A lysine on one strand of the target offers a binder three things at once: a positive charge, a long carbon chain and an accessible backbone. It belongs to a copper ion binding protein from Cytophagales, approached here by a nanobody. Every structure and binding effect below is predicted by computer, not measured.

Target: MIDLKVSDWPGQSDIFQTVEFQTIELPVKGMTCSGCESHVTHAVGELAGVKEVKASYEKGNAIVKYDPDKVEKDKIVEAINKTGYKVVEKPNNQ

Starting nanobody: EVQLVESGGGVVQPGGSLRLSCVASRIDFSENNFAWYRQTPGNQRDWLATIDIHGDTHYADSVKGRFTVSRDNAKNTVYLQMNSLRPEDTALYYCRDNFYDYWGQGTLVTVSS

Structure prediction before any mutation:
């Protein structure tokens, strides 16, 4: 009978986890100025697990780099929508 | 384990200035965004300012033009320069690492005669 517990395993199941970031581009309707960009940037950037946010009213988008283990894409979309601007969910296809 | 330590709080007269510091340790400081918040008794913490890894800054309307956030990556320090202070700025001021949702213990600012 082995005295070793699972907890005594060279218990590295979580120590070798590197942060893997995802980058998404979200089309955003309603931003018209740099103040609008700051509002989106704050709302998304305060979510734990968001590494970078770049909102552009000129491009009509928000580019978000995040850790998918800490935050889900749906939470990022929800945060933008709560600002009063709207993520456009339509595919790039017309 | 990440540690954030705020300092520089104190008592100032209305119209005065203070500079708060937040020293971060055990973190790759240059790779993280930081924010300042404040809290009065009985209220939620209010966001004040954020500075990202590129040095870009964003401010709440209530402090825009009076407060300036900055960072010094060589010193692992985030600053909040507070000018034109008002009695309503009296609060406990917190530094936050947004990515990890880590908070300092806060530094008290009192604006009164």
């Amino acid at each position: 009978m082995i005295d070793l517990k699972v907890s005594d395993w060279p218990g590295q199941s979580d120590i070798f986890q590197t942060v893997e970031f995802q980058t998404i581009e979200l089309p955003v309707k309603g931003m018209t100025c740099s103040g609008c960009e700051s509002h989106v940037t704050h709302a998304v950037g305060e979510l734990a697990g968001v590494k970078e946010v770049k909102a552009s009213y000129e491009k009509g988008n928000a580019i978000v780099k995040y850790d998918p283990d800490k935050v889900e894409k749906d939470k990022i979309v929800e945060a933008i929508n709560k600002t009063g601007y709207k993520v456009v969910e339509k595919p790039n296809n017309q | 384990e990440v540690q954030l330590v705020e300092s520089g709080g104190g008592v100032v007269q209305p119209g005065g200035s203070l500079r708060l510091s937040c020293v971060a340790s055990r973190i790759d400081f240059s790779e993280n965004n930081f924010a300042w918040y404040r809290q009065t008794p009985g209220n939620q913490r209010d966001w004040l300012a954020t500075i990202d890894i590129h040095g870009d800054t964003h401010y709440a309307d209530s402090v825009k033009g009076r407060f300036t956030v900055s960072r010094d990556n060589a010193k692992n320090t985030v600053y909040l320069q507070m000018n034109s202070l008002r009695p309503e700025d009296t609060a406990l001021y917190y530094c936050r690492d947004n990515f990890y949702d880590y908070w300092g213990q806060g530094t008290l600012v009192t604006v009164s005669s």

Numbering runs sequentially along each chain, not by an antibody scheme. The site spans a target helix bearing Ser38, Thr41, His42 and Glu46, a loop around Gly49, and the strand bearing that lysine, Lys51, beside Glu52. Every replacement is made in the binder's current lead, initially the starting nanobody.

Is the histidine 58 to asparagine mutant predicted to bind less or more avidly than the starting design?

Result: More avidly. In CDR2, His58 hydrogen bonds to the target's Ser38 and rests against Ser38 and Thr41. Asn58 gives up Thr41 but adds a hydrogen bond to the Ser38 backbone, which may explain the gain. This mutant becomes the current lead.

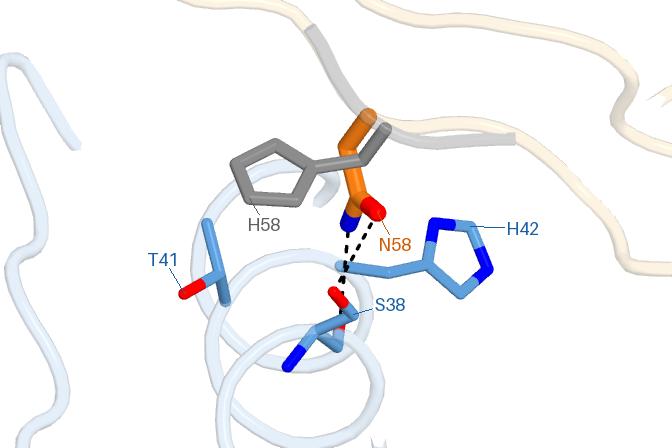
Histidine 58 to asparagine, with the old side chain gray, the new one orange, and target Ser38, Thr41 and His42 blue. These views use one predicted model apiece and draw its polar contacts as dashes; the text counts only contacts that most of the models share.

Do arginine 96 to leucine, asparagine 98 to aspartate and tyrosine 100 to histidine together give better predicted affinity?

Result: No, far poorer. In the lead, these CDR3 residues respectively hydrogen bond to the target's Glu46 backbone, hydrogen bond to its Gly45 backbone, and lean on its Lys70. The mutant has no reliable placement. Leucine's side chain cannot hydrogen bond, but no single replacement can be blamed.

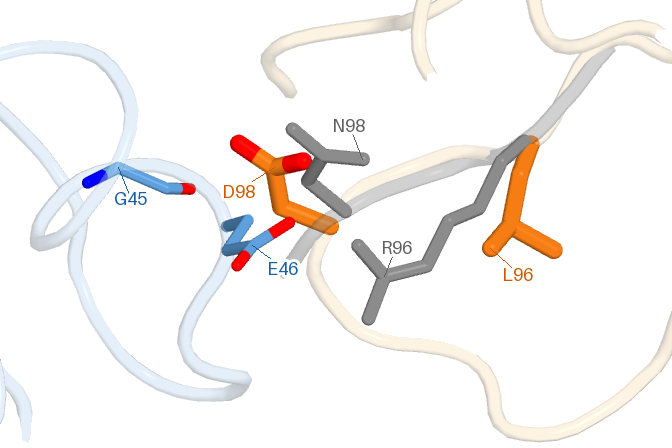
Arginine 96 to leucine and asparagine 98 to aspartate, overlaid on the lead's pose near target Gly45 and Glu46.

Would asparagine 58 to tyrosine be expected to compromise the binder's hold?

Result: Yes, it likely would. Tyr58 lies against the target's Ser38 and Thr41 but loses both hydrogen bonds to Ser38. The ring's contacts apparently fail to compensate, even with a new hydrogen bond from binder Asn32 to target Lys51.

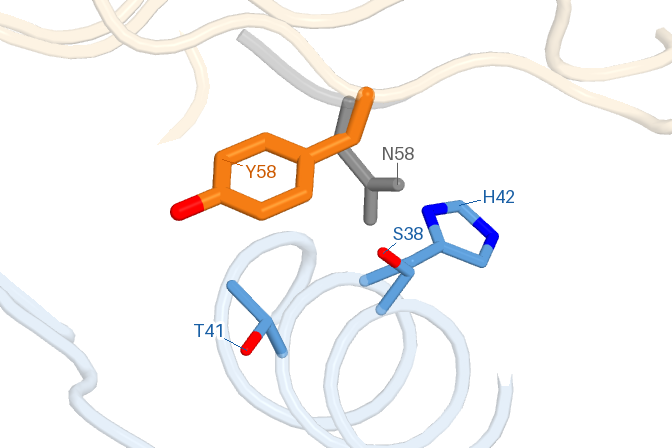
Asparagine 58 to tyrosine beside target Ser38, Thr41 and His42.

In the model, does glutamate 31 to aspartate improve binding, or is it a liability?

Result: It improves predicted binding. This CDR1 residue keeps its backbone hydrogen bond to the target's Lys51 and gains a salt bridge with it. The charge is unchanged, so the shorter side chain probably positions the carboxylate better. The lead now carries Asp31 and Asn58.

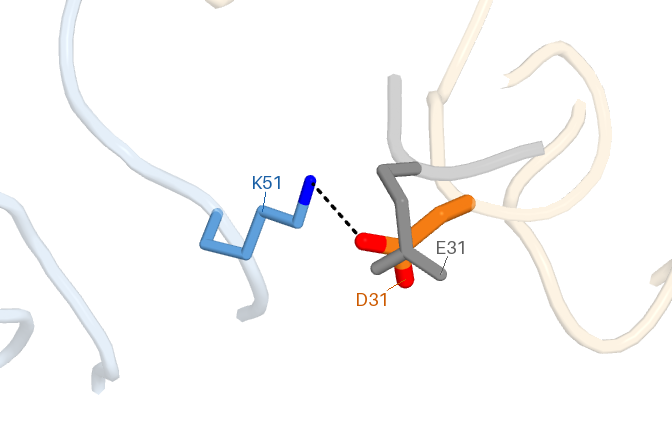
Glutamate 31 to aspartate beside target Lys51.

Relative to the current lead, is the isoleucine 53 to valine mutant computed to be a tighter or a looser binder?

Result: Much looser. Ile53 in CDR2 presses against the target's Glu52, whereas valine, one carbon smaller, makes no lasting contact. The salt bridge from binder Asp31 to target Lys51 also disappears, suggesting that reach at position 53 steadies nearby interactions.

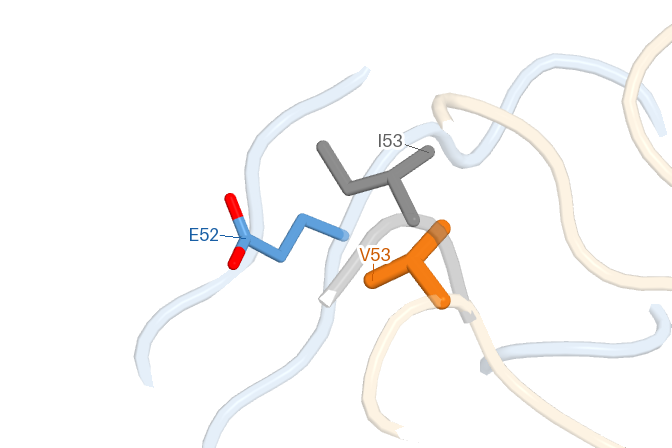
Isoleucine 53 to valine beside target Glu52.

Should we expect the phenylalanine 99 to threonine mutant to bind less or more avidly?

Result: Far less avidly, with no convincing modelled complex. Phe99 in CDR3 nestles among the target's Phe21, Gly49, Val50, Lys51, Asp67 and Lys70, and shares a backbone hydrogen bond with Gly49. Small, polar threonine presumably cannot fill that pocket.

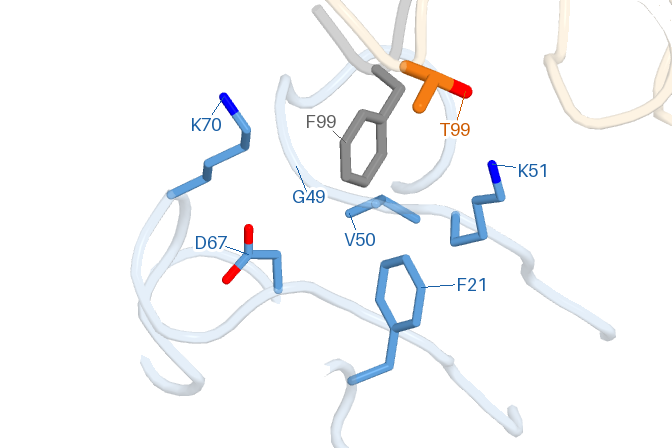
Phenylalanine 99 to threonine, overlaid on the lead's pose among target Phe21, Gly49, Val50, Lys51, Asp67 and Lys70.

Does asparagine 58 to glutamate give the binder better computed affinity?

Result: No, much poorer, and its position on the target becomes uncertain. Asparagine's amide can both donate and accept hydrogen bonds at the target's Ser38. Glutamate is longer, charged and only an acceptor, any of which could suit this part of the helix poorly.

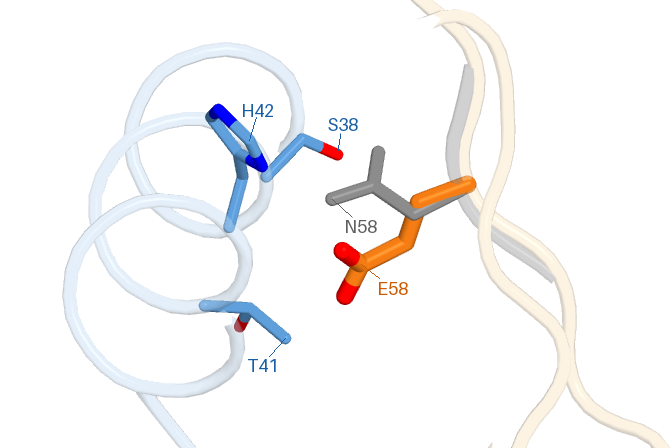
Asparagine 58 to glutamate, overlaid on the lead's pose near target Ser38, Thr41 and His42.

Would aspartate 31 to arginine, asparagine 58 to aspartate and tyrosine 100 to phenylalanine be predicted to weaken the hold?

Result: Yes, severely, and no dependable pose emerges. Arg31 would bring a positive charge toward the target's Lys51, and Asp58 would lack the amide that bonds to Ser38. Tyr100 only grazes the target's Lys70 in this lead. The two charge changes are plausible causes, but their effects cannot be separated.

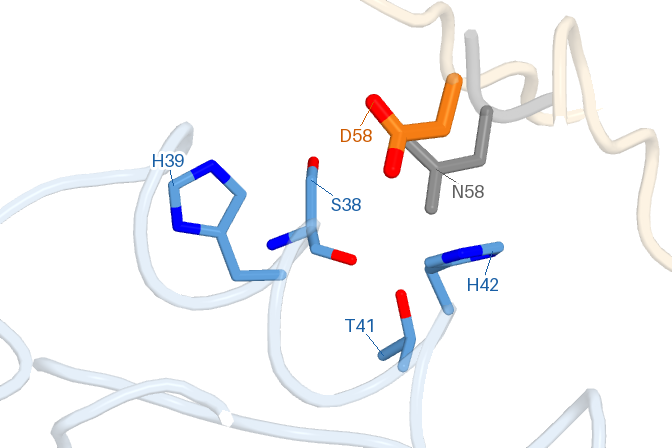
Asparagine 58 to aspartate beside target Ser38, His39, Thr41 and His42.

Is phenylalanine 99 to tryptophan a predicted improvement or a liability?

Result: A serious liability. The model no longer settles on a binding position. Tryptophan stays aromatic, but its double ring may be too big for the space Phe99 fills between the target's Phe21 and Gly49.

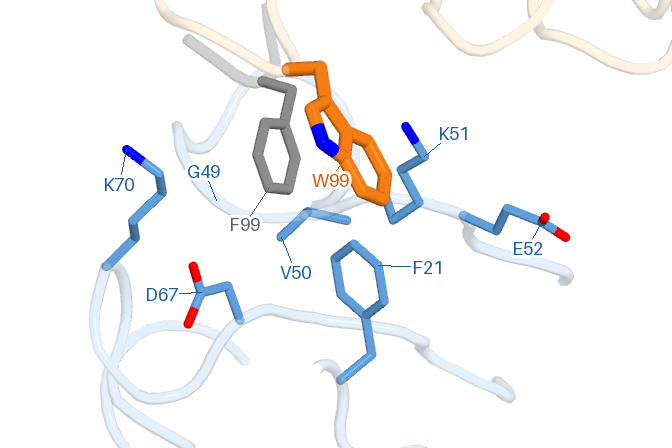
Phenylalanine 99 to tryptophan, overlaid on the lead's pose near target Phe21, Gly49, Lys51 and Asp67.

With aspartate 31 to glutamate, asparagine 58 to lysine and aspartate 101 to glutamate, is modelled binding tighter or looser?

Result: Far looser, without a trustworthy pose. Position 31 reverts to the residue that lacked the salt bridge to target Lys51, and a long, charged chain displaces the amide at target Ser38. Asp101 in CDR3 has only brushed the target's Ala48. Each replacement's share of the loss is unknown.

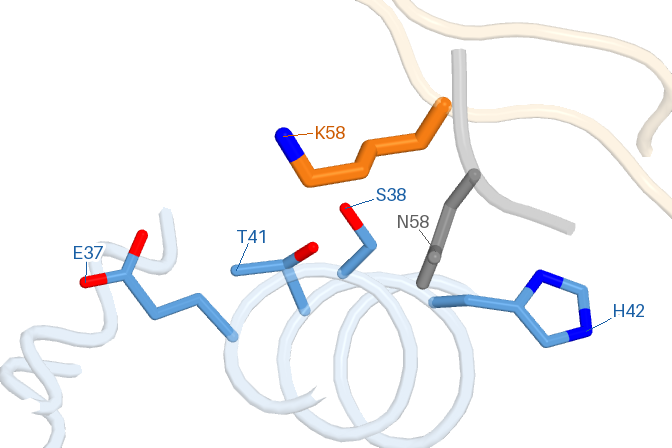
Asparagine 58 to lysine beside target Glu37, Ser38, Thr41 and His42.

Is a mutant with isoleucine 53 to leucine, asparagine 58 to isoleucine and aspartate 101 to valine predicted to bind less or more avidly?

Result: More avidly. Leu53 reaches the target's Lys51 as well as Glu52. Ile58 trades the Ser38 hydrogen bonds for close contact with Ser38, Thr41 and His42, and Val101 settles against Ala48. Binder Asn98 loses its hydrogen bond to the target's Gly45 backbone. Broader nonpolar contact seems to outweigh the lost bonds, though no replacement earns the credit alone. All three join Asp31 in the current lead.

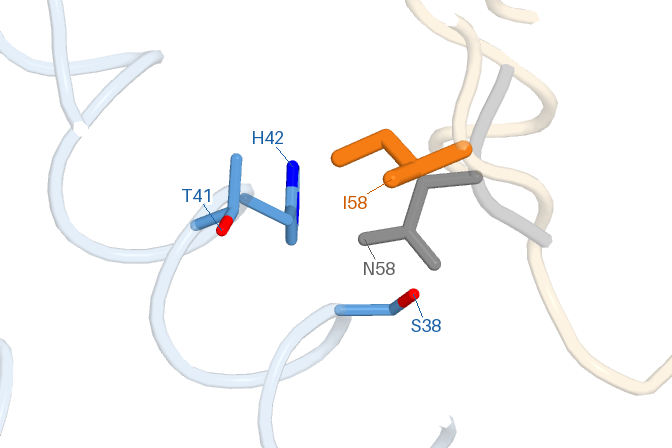
Asparagine 58 to isoleucine beside target Ser38, Thr41 and His42.

Does phenylalanine 99 to tyrosine bring better predicted affinity?

Result: No, poorer. Tyr99 retains most pocket contacts and the backbone bond to the target's Gly49, but hydrogen bonds to Asp67 instead of resting against it. The new bond perhaps does not repay the cost of fitting a hydroxyl into a snug space.

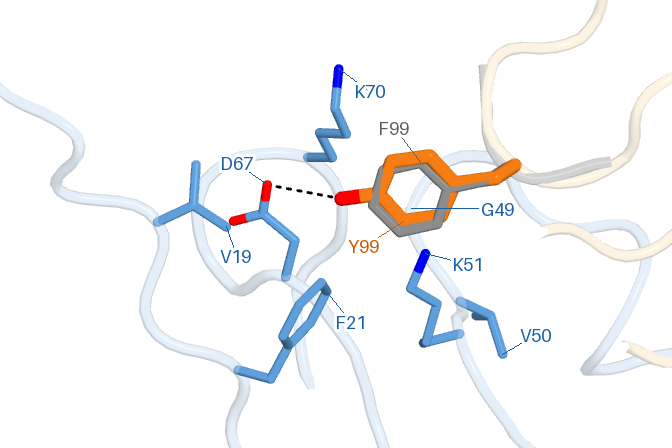
Phenylalanine 99 to tyrosine among target Phe21, Gly49, Val50, Lys51, Asp67 and Lys70.

Would aspartate 28 to glutamate, leucine 53 to isoleucine and isoleucine 58 to phenylalanine likely loosen the modelled grip?

Result: Yes, greatly, leaving the pose unresolved. Asp28 in CDR1 has no stable target contact to lose. Ile53 may forfeit leucine's reach to target Lys51, and Phe58 may crowd the helix at Thr41 and His42, but neither is tested alone.

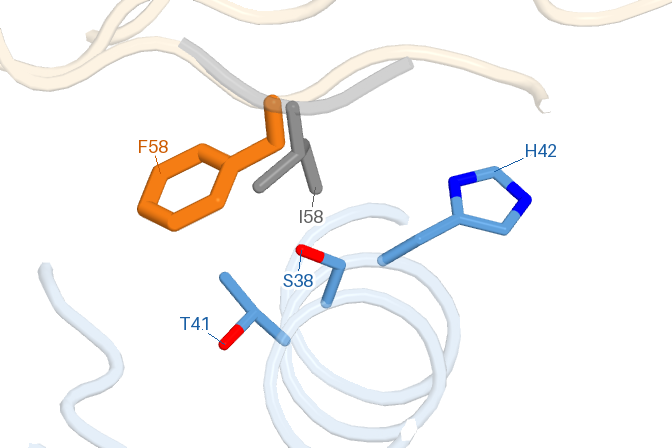
Isoleucine 58 to phenylalanine beside target Ser38, Thr41 and His42.

Are aspartate 31 to glutamate, leucine 53 to threonine and tyrosine 100 to aspartate expected to help binding or hinder it?

Result: They hinder predicted binding badly, and no clear placement is found. The first two alter residues that meet the target's Lys51, while the third removes the ring lying on its Lys70. Offering that lysine an acid does not rescue the combination.

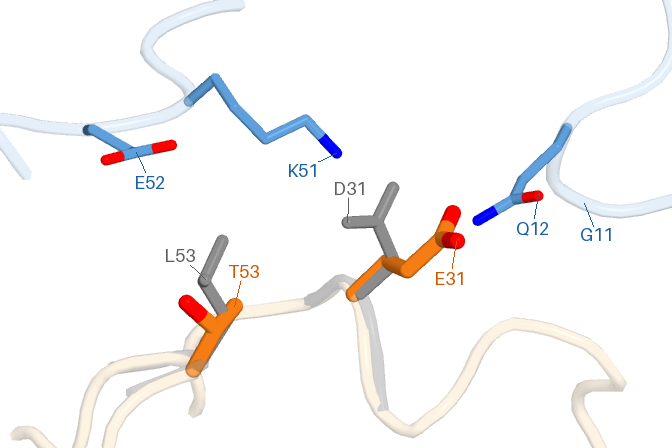
Aspartate 31 to glutamate and leucine 53 to threonine, overlaid on the lead's pose near target Lys51 and Glu52.

Does valine 101 to methionine make a tighter or a looser binder in the prediction?

Result: A much looser one, lacking a credible pose. Compact Val101 sits against the target's Ala48. Methionine is also nonpolar, so its length or flexibility may be the trouble, though the contacts do not settle this.

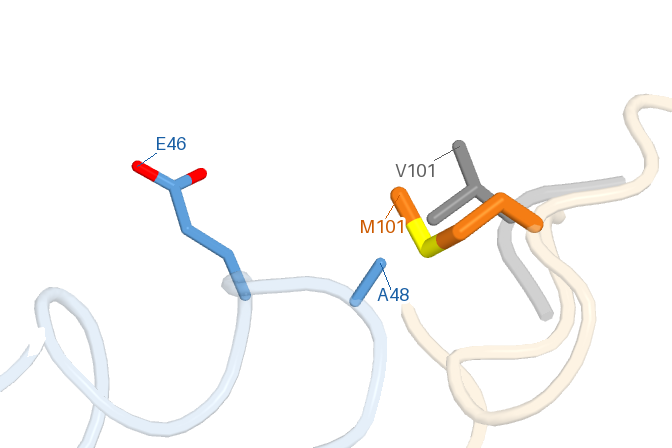
Valine 101 to methionine, overlaid on the lead's pose near target Glu46 and Ala48.

With aspartate 28 to glutamate, leucine 53 to threonine and isoleucine 58 to histidine, is the binder computed to bind less or more avidly?

Result: Far less avidly. Position 28 stays out of steady contact, and Thr53 loses the target's Lys51 and Glu52. His58 hydrogen bonds to Ser38 and touches Thr41 but misses His42, while binder Arg96 gains contact with target Glu46. The loss at 53 echoes valine there, although it cannot be isolated.

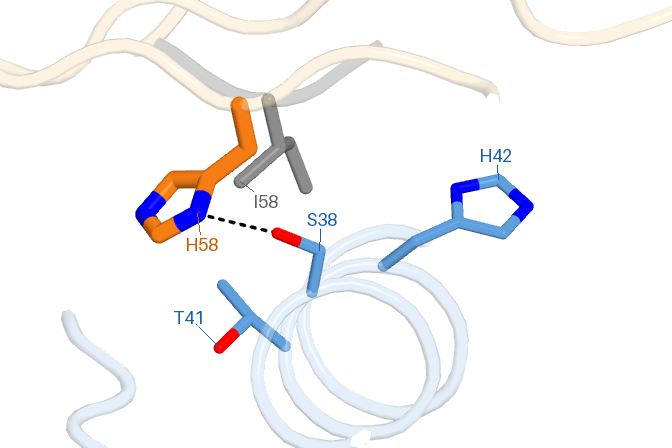
Isoleucine 58 to histidine beside target Ser38, Thr41 and His42.

The best design overall carries Asp31, Leu53, Ile58 and Val101. It is predicted to bind far better than the starting nanobody, with moderate confidence in the interface.

Final nanobody: EVQLVESGGGVVQPGGSLRLSCVASRIDFSDNNFAWYRQTPGNQRDWLATIDLHGDTIYADSVKGRFTVSRDNAKNTVYLQMNSLRPEDTALYYCRDNFYVYWGQGTLVTVSS

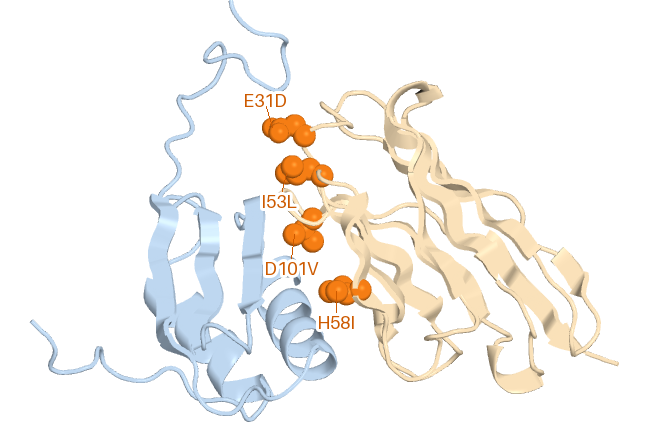
The final complex, with the target pale blue, the binder pale orange and the side chains that differ from the start as orange spheres.

What, then, does this target want from a binder? The predictions favor phenylalanine at 99, filling the pocket by target Phe21 and Gly49, and aspartate at 31, pairing with target Lys51. Position 53 needs enough nonpolar reach to meet the target strand. Position 58 suits a compact, uncharged residue, either asparagine bonding to target Ser38 or isoleucine lying along the helix. Leu53, Ile58 and Val101 are favored as a set.

The best design also retains supporting contacts, none tested alone: binder Asn33 and His54 hydrogen bond to the target strand, Tyr37 and Arg96 hydrogen bond to target Glu46, and Trp47 and Tyr100 rest on target His42 and Lys70 respectively. The predictions argue against shrinking or enlarging Phe99, shortening 53, putting methionine at 101, and placing a charge or a large ring at 58.